# Fitting a nanobody to a RelE/ParE toxin

A tyrosine projects from one helix of this target, a Collinsella type II toxin-antitoxin system toxin of the RelE/ParE family. Around it lies a binding site made of two helices and a short strand, where hydrophobic side chains mix with charged ones.

Target sequence: MTYKLVITREAEREYEQIVAYLAKTLGSRQAASHFISSFAEKIELVRQNPKSYPPSHLPELAAQGYGSMAVMRYVALFKIKDGHVFITHIFHQSQDYARLV

Starting nanobody: QLQLVESGGGLVQAGGSLRLSCTASGRVVAMGWFRQGPGKEREFVASIYWSVDLPYYADSVKGRFTISRDNAKNTLYLQMNSLKSEDTAVYYCAKFRLGFAGYFSGDDDELAVWGKGTRVTVSS

This is the structural model for those sequences.
Amino acid sequence: MTYKLVITREAEREYEQIVAYLAKTLGSRQAASHFISSFAEKIELVRQNPKSYPPSHLPELAAQGYGSMAVMRYVALFKIKDGHVFITHIFHQSQDYARLV
Amino acid sequence: QLQLVESGGGLVQAGGSLRLSCTASGRVVAMGWFRQGPGKEREFVASIYWSVDLPYYADSVKGRFTISRDNAKNTLYLQMNSLKSEDTAVYYCAKFRLGFAGYFSGDDDELAVWGKGTRVTVSS
Repeated sequence: MTYKLVITREAEREYEQIVAYLAKTLGSRQAASHFISSFAEKIELVRQNPKSYPPSHLPELAAQGYGSMAVMRYVALFKIKDGHVFITHIFHQSQDYARLV
Repeated sequence: QLQLVESGGGLVQAGGSLRLSCTASGRVVAMGWFRQGPGKEREFVASIYWSVDLPYYADSVKGRFTISRDNAKNTLYLQMNSLKSEDTAVYYCAKFRLGFAGYFSGDDDELAVWGKGTRVTVSS
């Protein structure tokens, strides 16, 4: 059973900022394209098999019910609830994102 | 919900060409084309990430189809060349909240607005 995907306004903004950064600031259309395709592929895997994904490796995030998926140098945080996968945040891997949620 | 209006479908001989268009209202993050052949599930054809004009194609249409957009008219296009009988389907325009490269399942109302579809028939 495939779960429905919801993205928060905050995560949507973060996604758009990352794509713009990769394509325009770094000038790499290939990196932007890779981010978009990799994100789509990984979120589809989560939607098809949500229970197969472990809690976040960070104890503070796992305690709050977050799962995570890596896309290039970014980490997307999600929660699974009531047949939905909620993408709540997208951070750069170097950020202290356990303290930002 | 925002409506999407497709046009350009029709009957064409194999080897021929058609151009589909789809006009959207409001802000666009990404748009794409899907198709559903007789007795088949809806499948991804092509998509484009709007702000940076990044196209994506299913393997089955690469080199034959070209997706494009006109930002001023808020309009999506699909130029279909070298058409084959396998391309016979109802073609749906869709508008998405995220970039899409063929991995999202259909029927996710939280992410996508779908058009009514335009029929393409390729005769041999």

Each variant is built on the best design so far, called the reference, and compared with it. Mutations always belong to the binder. All structures and outcomes here are computed, and none comes from an experiment.

## The helical face

Problem: Binder Asp53 makes a backbone hydrogen bond to target Arg29, and Leu54 rests against target Arg29 and Ala32. What do D53G and L54I do?

Solution: The variant is a better predicted binder and becomes the reference. Gly53 keeps the backbone bond, while Ile54 sits on target Ala32 and Ser33. Isoleucine may fit this helix better, or glycine may ease the loop's turn.

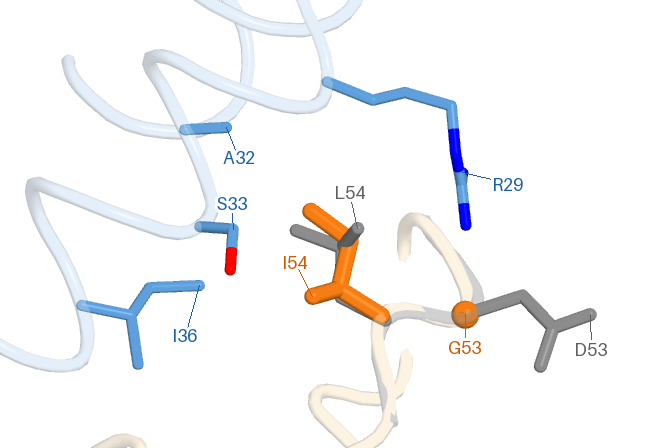
L54I and D53G beside target Arg29, Ala32 and Ser33, with old side chains gray, new ones orange and target residues blue. Here and below, any dashes link polar atoms that lie close in one sampled model; some don't hold up in repeat predictions, and the text doesn't count them.

Problem: Binder Gly53 bonds to target Arg29 through the backbone, and Phe104 grazes target Ala40 and Glu44. How do G53E and F104H fare?

Solution: Predicted binding is about the same, so the reference stays. Glu53 keeps the bond, which evidently needs no particular side chain. His104 has no steady contact, while binder Tyr103 gains one with target Glu44.

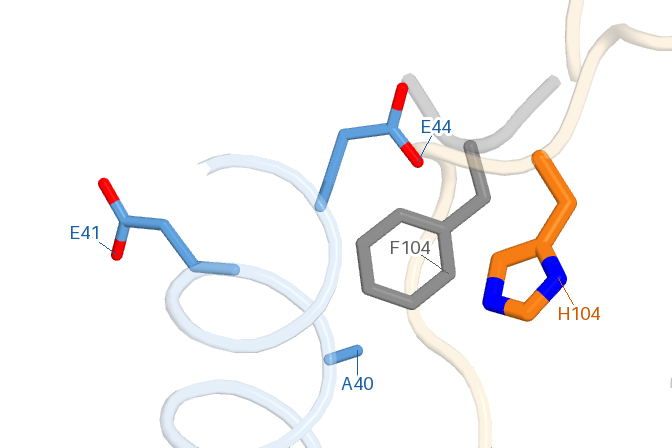
F104H near target Ala40, Glu41 and Glu44.

Problem: Binder Tyr49 covers target Tyr15, Val19 and Ile36, Ala101 meets target Ser37, and Phe104 lies at the rim. What follows from Y49K, A101R and F104R?

Solution: The calculation strongly disfavors the variant and finds no reliable placement for it. Lysine is probably a poor substitute for a ring on that hydrophobic patch, though either arginine could contribute.

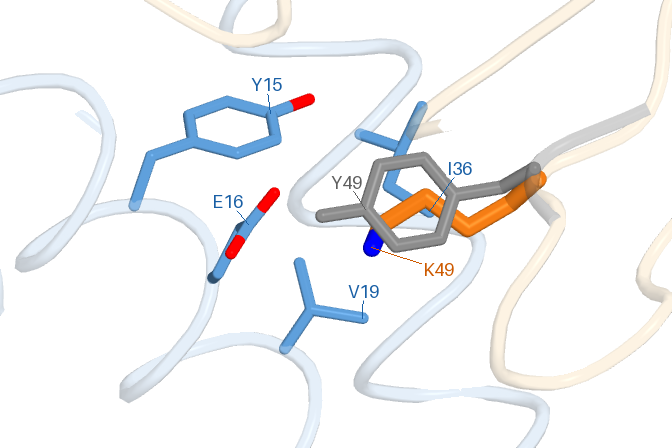
Y49K overlaid on the reference pose, with target Tyr15, Val19 and Ile36.

Problem: Binder Val52 touches target Ala23 and makes a backbone bond to target Arg29. Phe100 brushes target Ile36, and Phe104 is similarly peripheral. What about V52F, F100D and F104I?

Solution: This is a far poorer predicted binder, with no dependable pose to inspect. Phenylalanine may crowd valine's space, or Asp100 may bring charge too near hydrophobic surface.

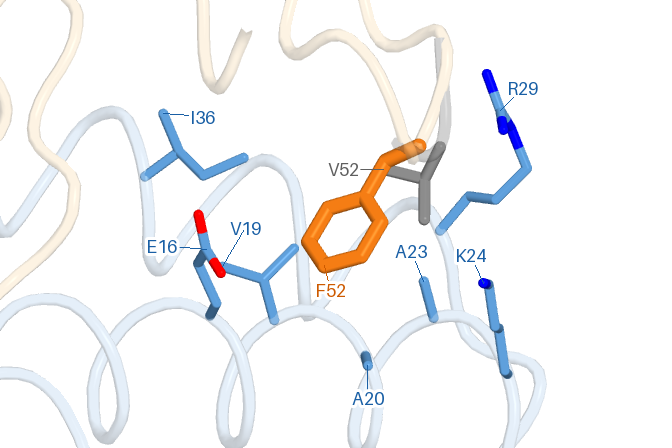
V52F overlaid on the reference pose, with target Ala23, Lys24 and Arg29.

## The target's glutamates

Problem: Binder Arg27 forms a salt bridge with target Glu16, while Phe104 skims target Ala40 and Glu44. How does the complex respond to R27N and F104V?

Solution: Its predicted stability hardly changes, and the reference stands. Asn27 has no steady contact, Val104 grazes target Glu44 and Arg47, and binder Leu111 gains contact with target Ile7. The salt bridge appears dispensable, as exposed ones often are.

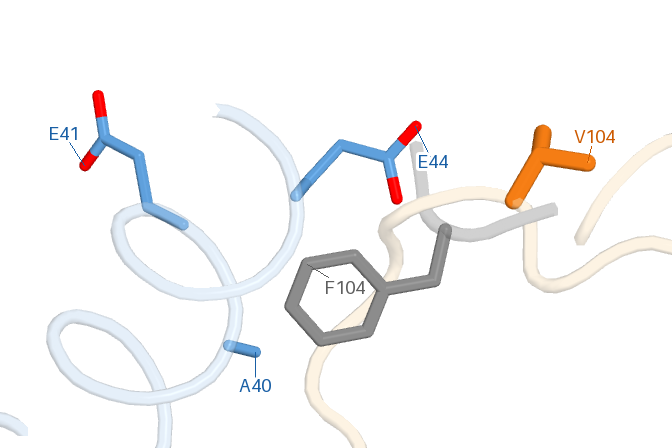
F104V near target Ala40, Glu41 and Glu44.

Problem: Binder Arg97 forms a salt bridge with target Glu12 and a hydrogen bond to the backbone of target Ile7. Arg27 pairs with target Glu16, and Ser105 just reaches target Glu44. What do R27W, R97N and S105R bring?

Solution: They are predicted to destabilize the complex greatly. Trp27 has no steady partner, Asn97 only brushes Glu12, and binder Ala101 leaves target Ser37. A new bridge from Arg105 to Glu44 does not compensate. Since losing Arg27 is tolerated in the previous variant, losing Arg97 is the likelier cause.

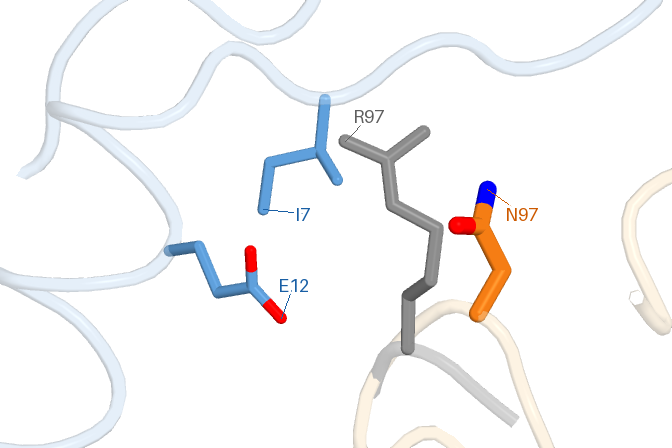
R97N beside target Ile7 and Glu12.

## The hydrophobic center

Problem: Binder Tyr49 lies on target Tyr15, Val19 and Ile36. Tyr56 bonds twice to target Ser33 and leans on it and Ile36, while Leu98 contacts target Ile7, Tyr15 and Phe39. What happens with Y49F, Y56F and L98Y?

Solution: The calculation has no clear preference, so the reference remains. Phe49 keeps the same partners, suggesting that the ring matters more than the hydroxyl. Phe56 still packs but loses its hydrogen bonds, and binder Ala101 loses target Ser37. Tyr98 lies along the target strand and bonds to the Ile7 backbone, while binder Phe100 gains target Ile7, Phe39 and Ile43. Gains and losses may cancel.

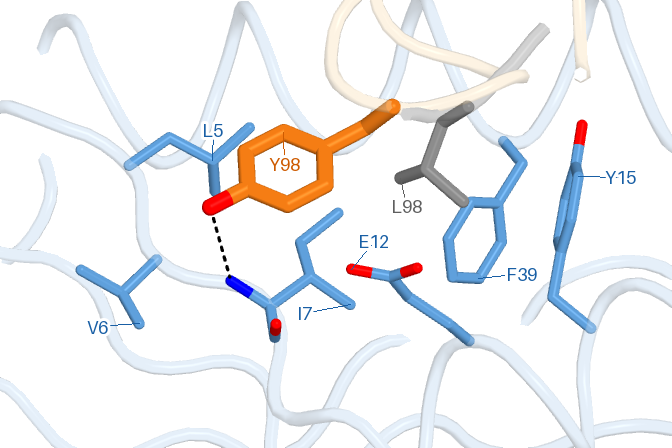
L98Y among target Leu5, Ile7, Glu12, Tyr15 and Phe39.

Problem: Binder Gly99 lightly touches target Tyr15, Ile36 and Ala40, and Phe100 also brushes Ile36. What is the effect of G99R and F100Y?

Solution: A much weaker binder is expected. Arg99 presses on Ile36, and Tyr100 grazes target Leu5 and Ala40. The contacts alone do not explain the drop, but the loop may need glycine's small size or backbone freedom.

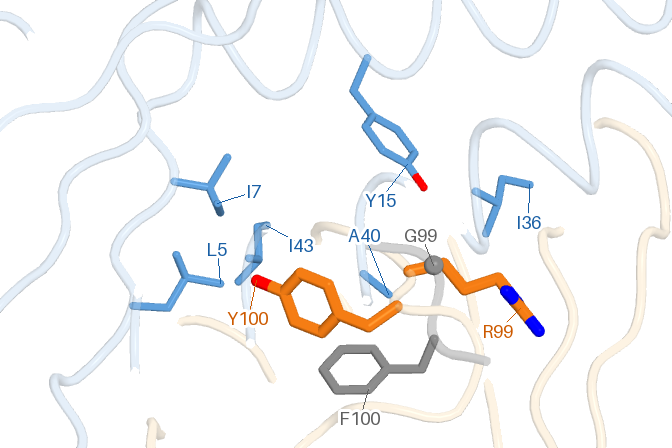
G99R and F100Y near target Leu5, Tyr15, Ile36 and Ala40.

Problem: Binder Tyr56 holds target Ser33 and Ile36, and Gly99 sits close to the same isoleucine. Where do Y56E and G99L lead?

Solution: The pair is heavily disfavored by the calculation. Glu56 merely skims target Ser37, and binder Ala101 loses that contact. Leu99 meets Ile36, and binder Ile54 and Phe100 also gain packing. Removing the ring, replacing the glycine, or both probably outweigh these additions.

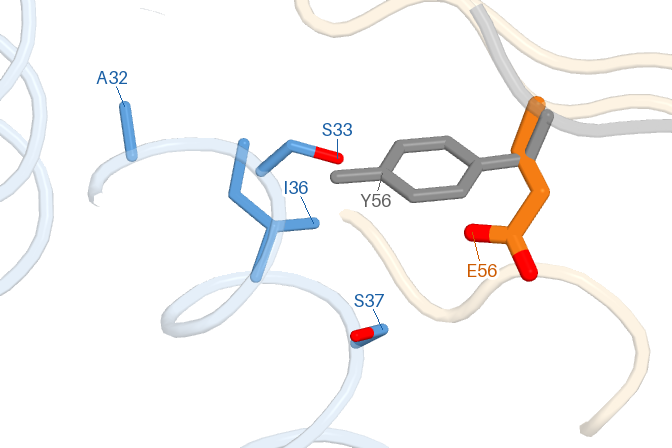
Y56E beside target Ser33, Ile36 and Ser37.

## The two ends of the site

Problem: Binder Val29 grazes target Glu16, Ile54 rests on target Ala32 and Ser33, and Glu110 brushes target Leu5, Val6 and His84. How do V29I, I54L and E110V compare?

Solution: The result is a poorer predicted binder, despite more packing. Ile29 meets target Glu12 and Glu16, Leu54 adds target Arg29, Val110 settles on Leu5, and binder Phe100 reaches target Ala40. The contacts offer no clear cause, though undoing L54I is a candidate.

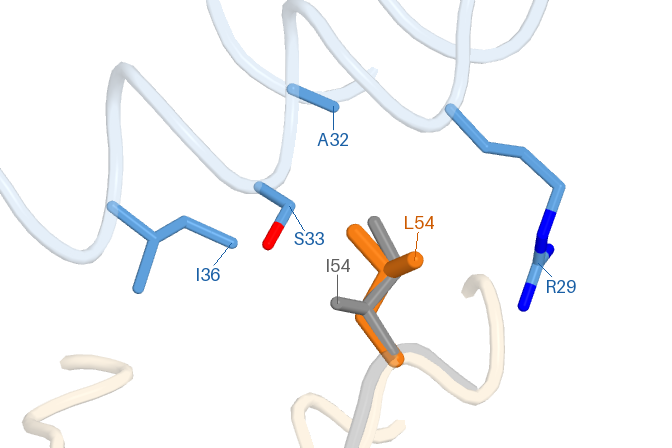
I54L beside target Arg29, Ala32 and Ser33.

Problem: Binder Ile54 sits on target Ala32 and Ser33, Arg97 links target Ile7 and Glu12, and Glu110 skirts the target strand. What comes of I54F, R97I and E110F?

Solution: Binding is expected to be far weaker. Both phenylalanines find surface to lie on, but Ile97 makes neither of arginine's polar bonds. Binder Val52 and Gly53 also lose their backbone bonds to target Arg29, perhaps displaced by Phe54. Added hydrophobic contact seems a poor trade for these interactions.

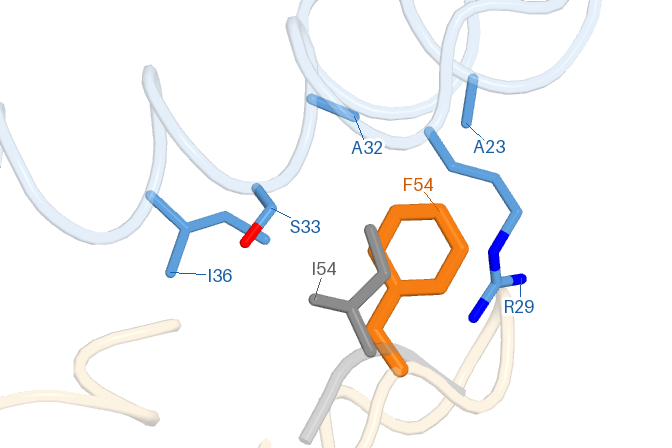
I54F among target Ala23, Arg29 and Ala32.

Problem: With binder Ile54 on the target helix, Arg97 holding target Ile7 and Glu12, and Phe104 at the rim, what do I54T, R97K and F104S do?

Solution: The variant is a much poorer predicted binder, and its placement is uncertain. Lysine keeps the charge but may be unable to hold two partners as arginine's broad tip does. Threonine also offers the helix less hydrophobic surface.

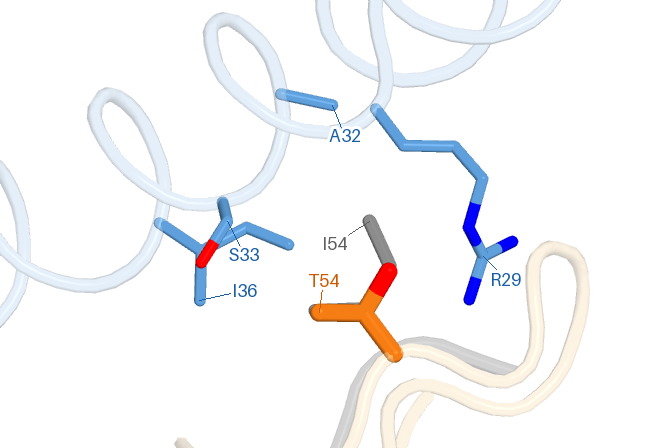
I54T overlaid on the reference pose, with target Arg29, Ala32 and Ser33.

## The strand and the neighboring rim

Problem: Binder Phe104 grazes target Ala40 and Glu44, Gly106 has no steady partner, and Asp107 brushes target Lys4 and Arg47. What about F104V, G106I and D107S?

Solution: Predicted binding stays roughly level, and the reference is kept. Val104 and Ser107 make no lasting contact, while Ile106 just reaches Glu44 and Arg47. These positions probably carry little of the interface.

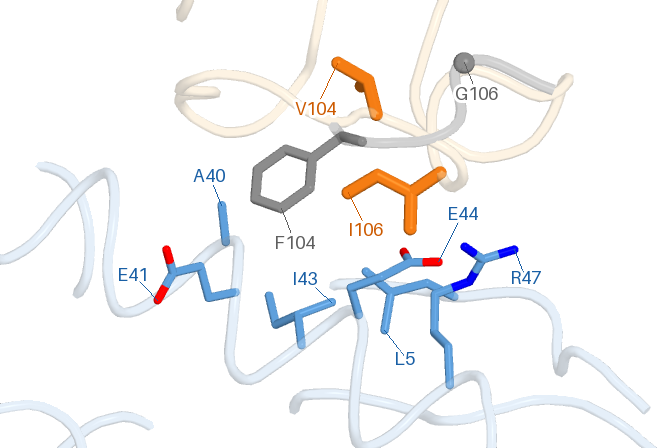
F104V and G106I near target Ala40, Glu44 and Arg47.

Problem: Binder Asp108 lies against target Lys4 and bonds to the backbone of target Leu5, whereas Phe96 has no steady target contact. How do F96G and D108N turn out?

Solution: A large destabilization of the complex is predicted. The pose shifts and, despite new packing elsewhere, Asn108 only grazes target Val6. The loop may have lost its hold on the strand, or removing Phe96 may undermine the nanobody's own structure.

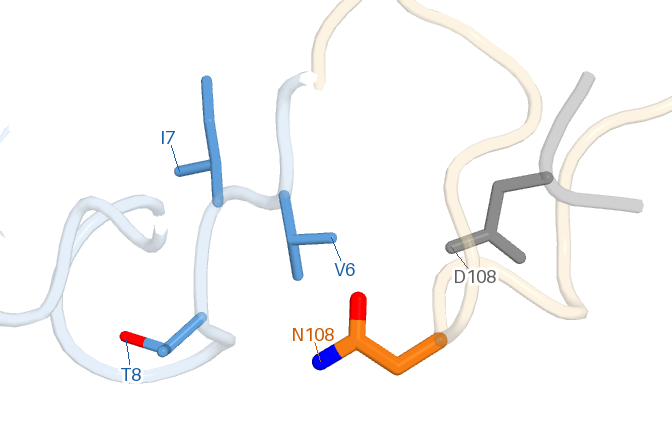
D108N near target Val6, Ile7 and Thr8, with the reference binder overlaid on the new pose.

Problem: Binder Asp108 engages target Lys4 and Leu5, while Phe104 and Ser105 both skim target Glu44. What follows from F104Y, S105G and D108S?

Solution: The calculation disfavors this variant by a wide margin. Ser108 keeps the Leu5 bond but loses Lys4, and Tyr104 and Gly105 have no steady contacts. Farther away, binder Tyr56 lets go of target Ser33. Aspartate's charge near the lysine may matter, although a glycine at 105 could also loosen the loop.

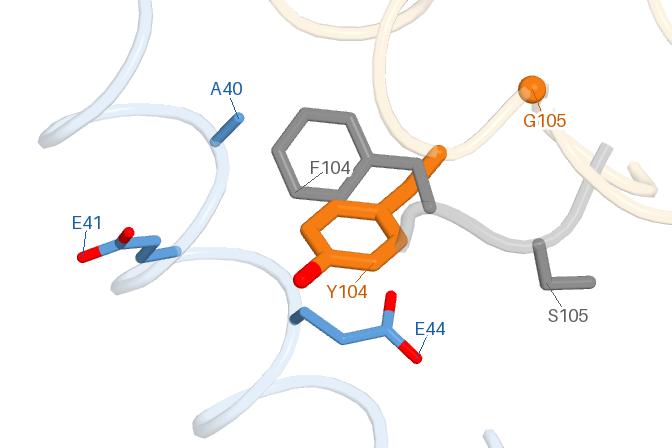
F104Y and S105G near target Ala40, Glu41 and Glu44.

## The flanks of the helices

Problem: Binder Val29, Phe100 and Ser105 make only glancing contact with target Glu16, Ile36 and Glu44, respectively. What do V29I, F100L and S105P change?

Solution: They are predicted to stabilize the complex, and all three enter the new reference. Ile29 rests on target Glu12 and Glu16, Leu100 grazes target Ala40, and Pro105 makes a backbone hydrogen bond with target Arg47. Binder Tyr103 gains target Glu44, while Tyr56 loses its packing on target Ser33 but keeps the bonds. Isoleucine's longer reach and proline's stiffening of the loop may both help.

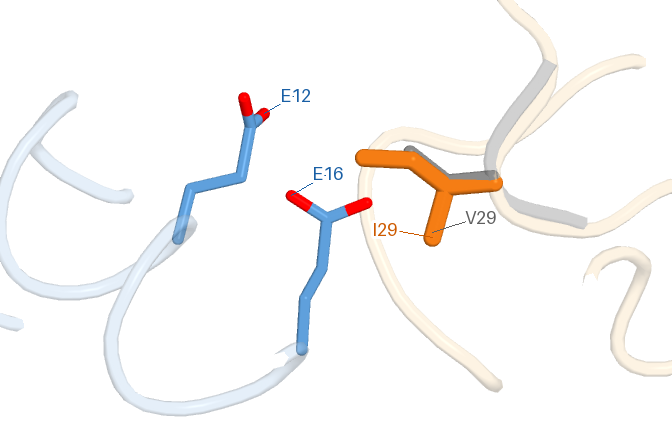
V29I beside target Glu12 and Glu16.

Problem: Binder Ile29 now contacts target Glu12 and Glu16, and Ile54 still contacts target Ala32 and Ser33. What happens when I29V and I54L restore the starting residues?

Solution: The variant is expected to be a much weaker binder. Val29 only brushes the glutamates, and Leu54 adds target Arg29. Binder Arg97 loses its packing on target Ile7, and Pro105 loses its bond to target Arg47. At least one isoleucine appears important, possibly for seating the whole binder.

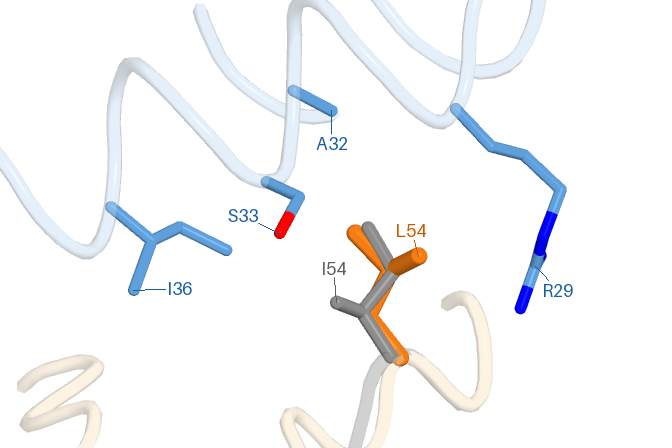
I54L beside target Arg29, Ala32 and Ser33.

## The whole interface

The best design carries V29I, D53G, L54I, F100L and S105P, and is a far better predicted binder than the starting nanobody.

Final sequence: QLQLVESGGGLVQAGGSLRLSCTASGRVIAMGWFRQGPGKEREFVASIYWSVGIPYYADSVKGRFTISRDNAKNTLYLQMNSLKSEDTAVYYCAKFRLGLAGYFPGDDDELAVWGKGTRVTVSS

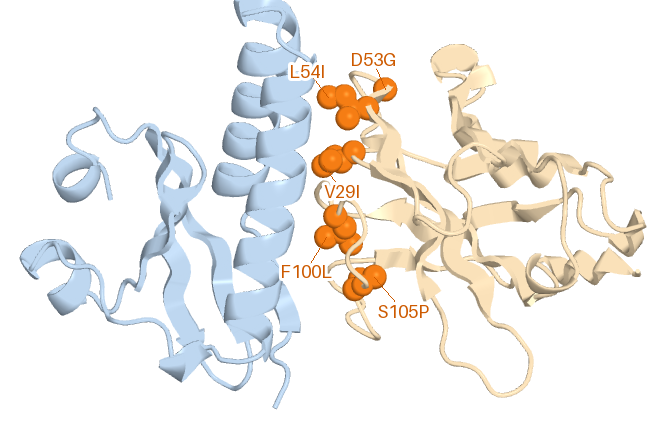
The final complex, with the target pale blue, the binder pale orange and side chains that differ from the start as orange spheres.

Every variant combines mutations, so the preferences of single positions are inferences. Along the target strand, the predictions favor precise polar contacts: binder Arg97 for target Glu12 and the Ile7 backbone, and binder Asp108 for target Lys4 and the Leu5 backbone.

Over target Tyr15 and Ile36, they favor aromatic rings at binder positions 49 and 56, a sizable hydrophobic residue at 98 and glycine at 99. Around that center, the preferred binder residues are Ile29, Val52, Ile54 and Pro105. Binder positions 27, 53, 104, 106 and 107 tolerate at least some change.

The calculations argue against putting charge on the hydrophobic patch, adding bulk at 52, 54 or 99, and replacing Arg97 or Asp108, even with similar residues. For this target, they favor keeping those anchors over simply adding contacts.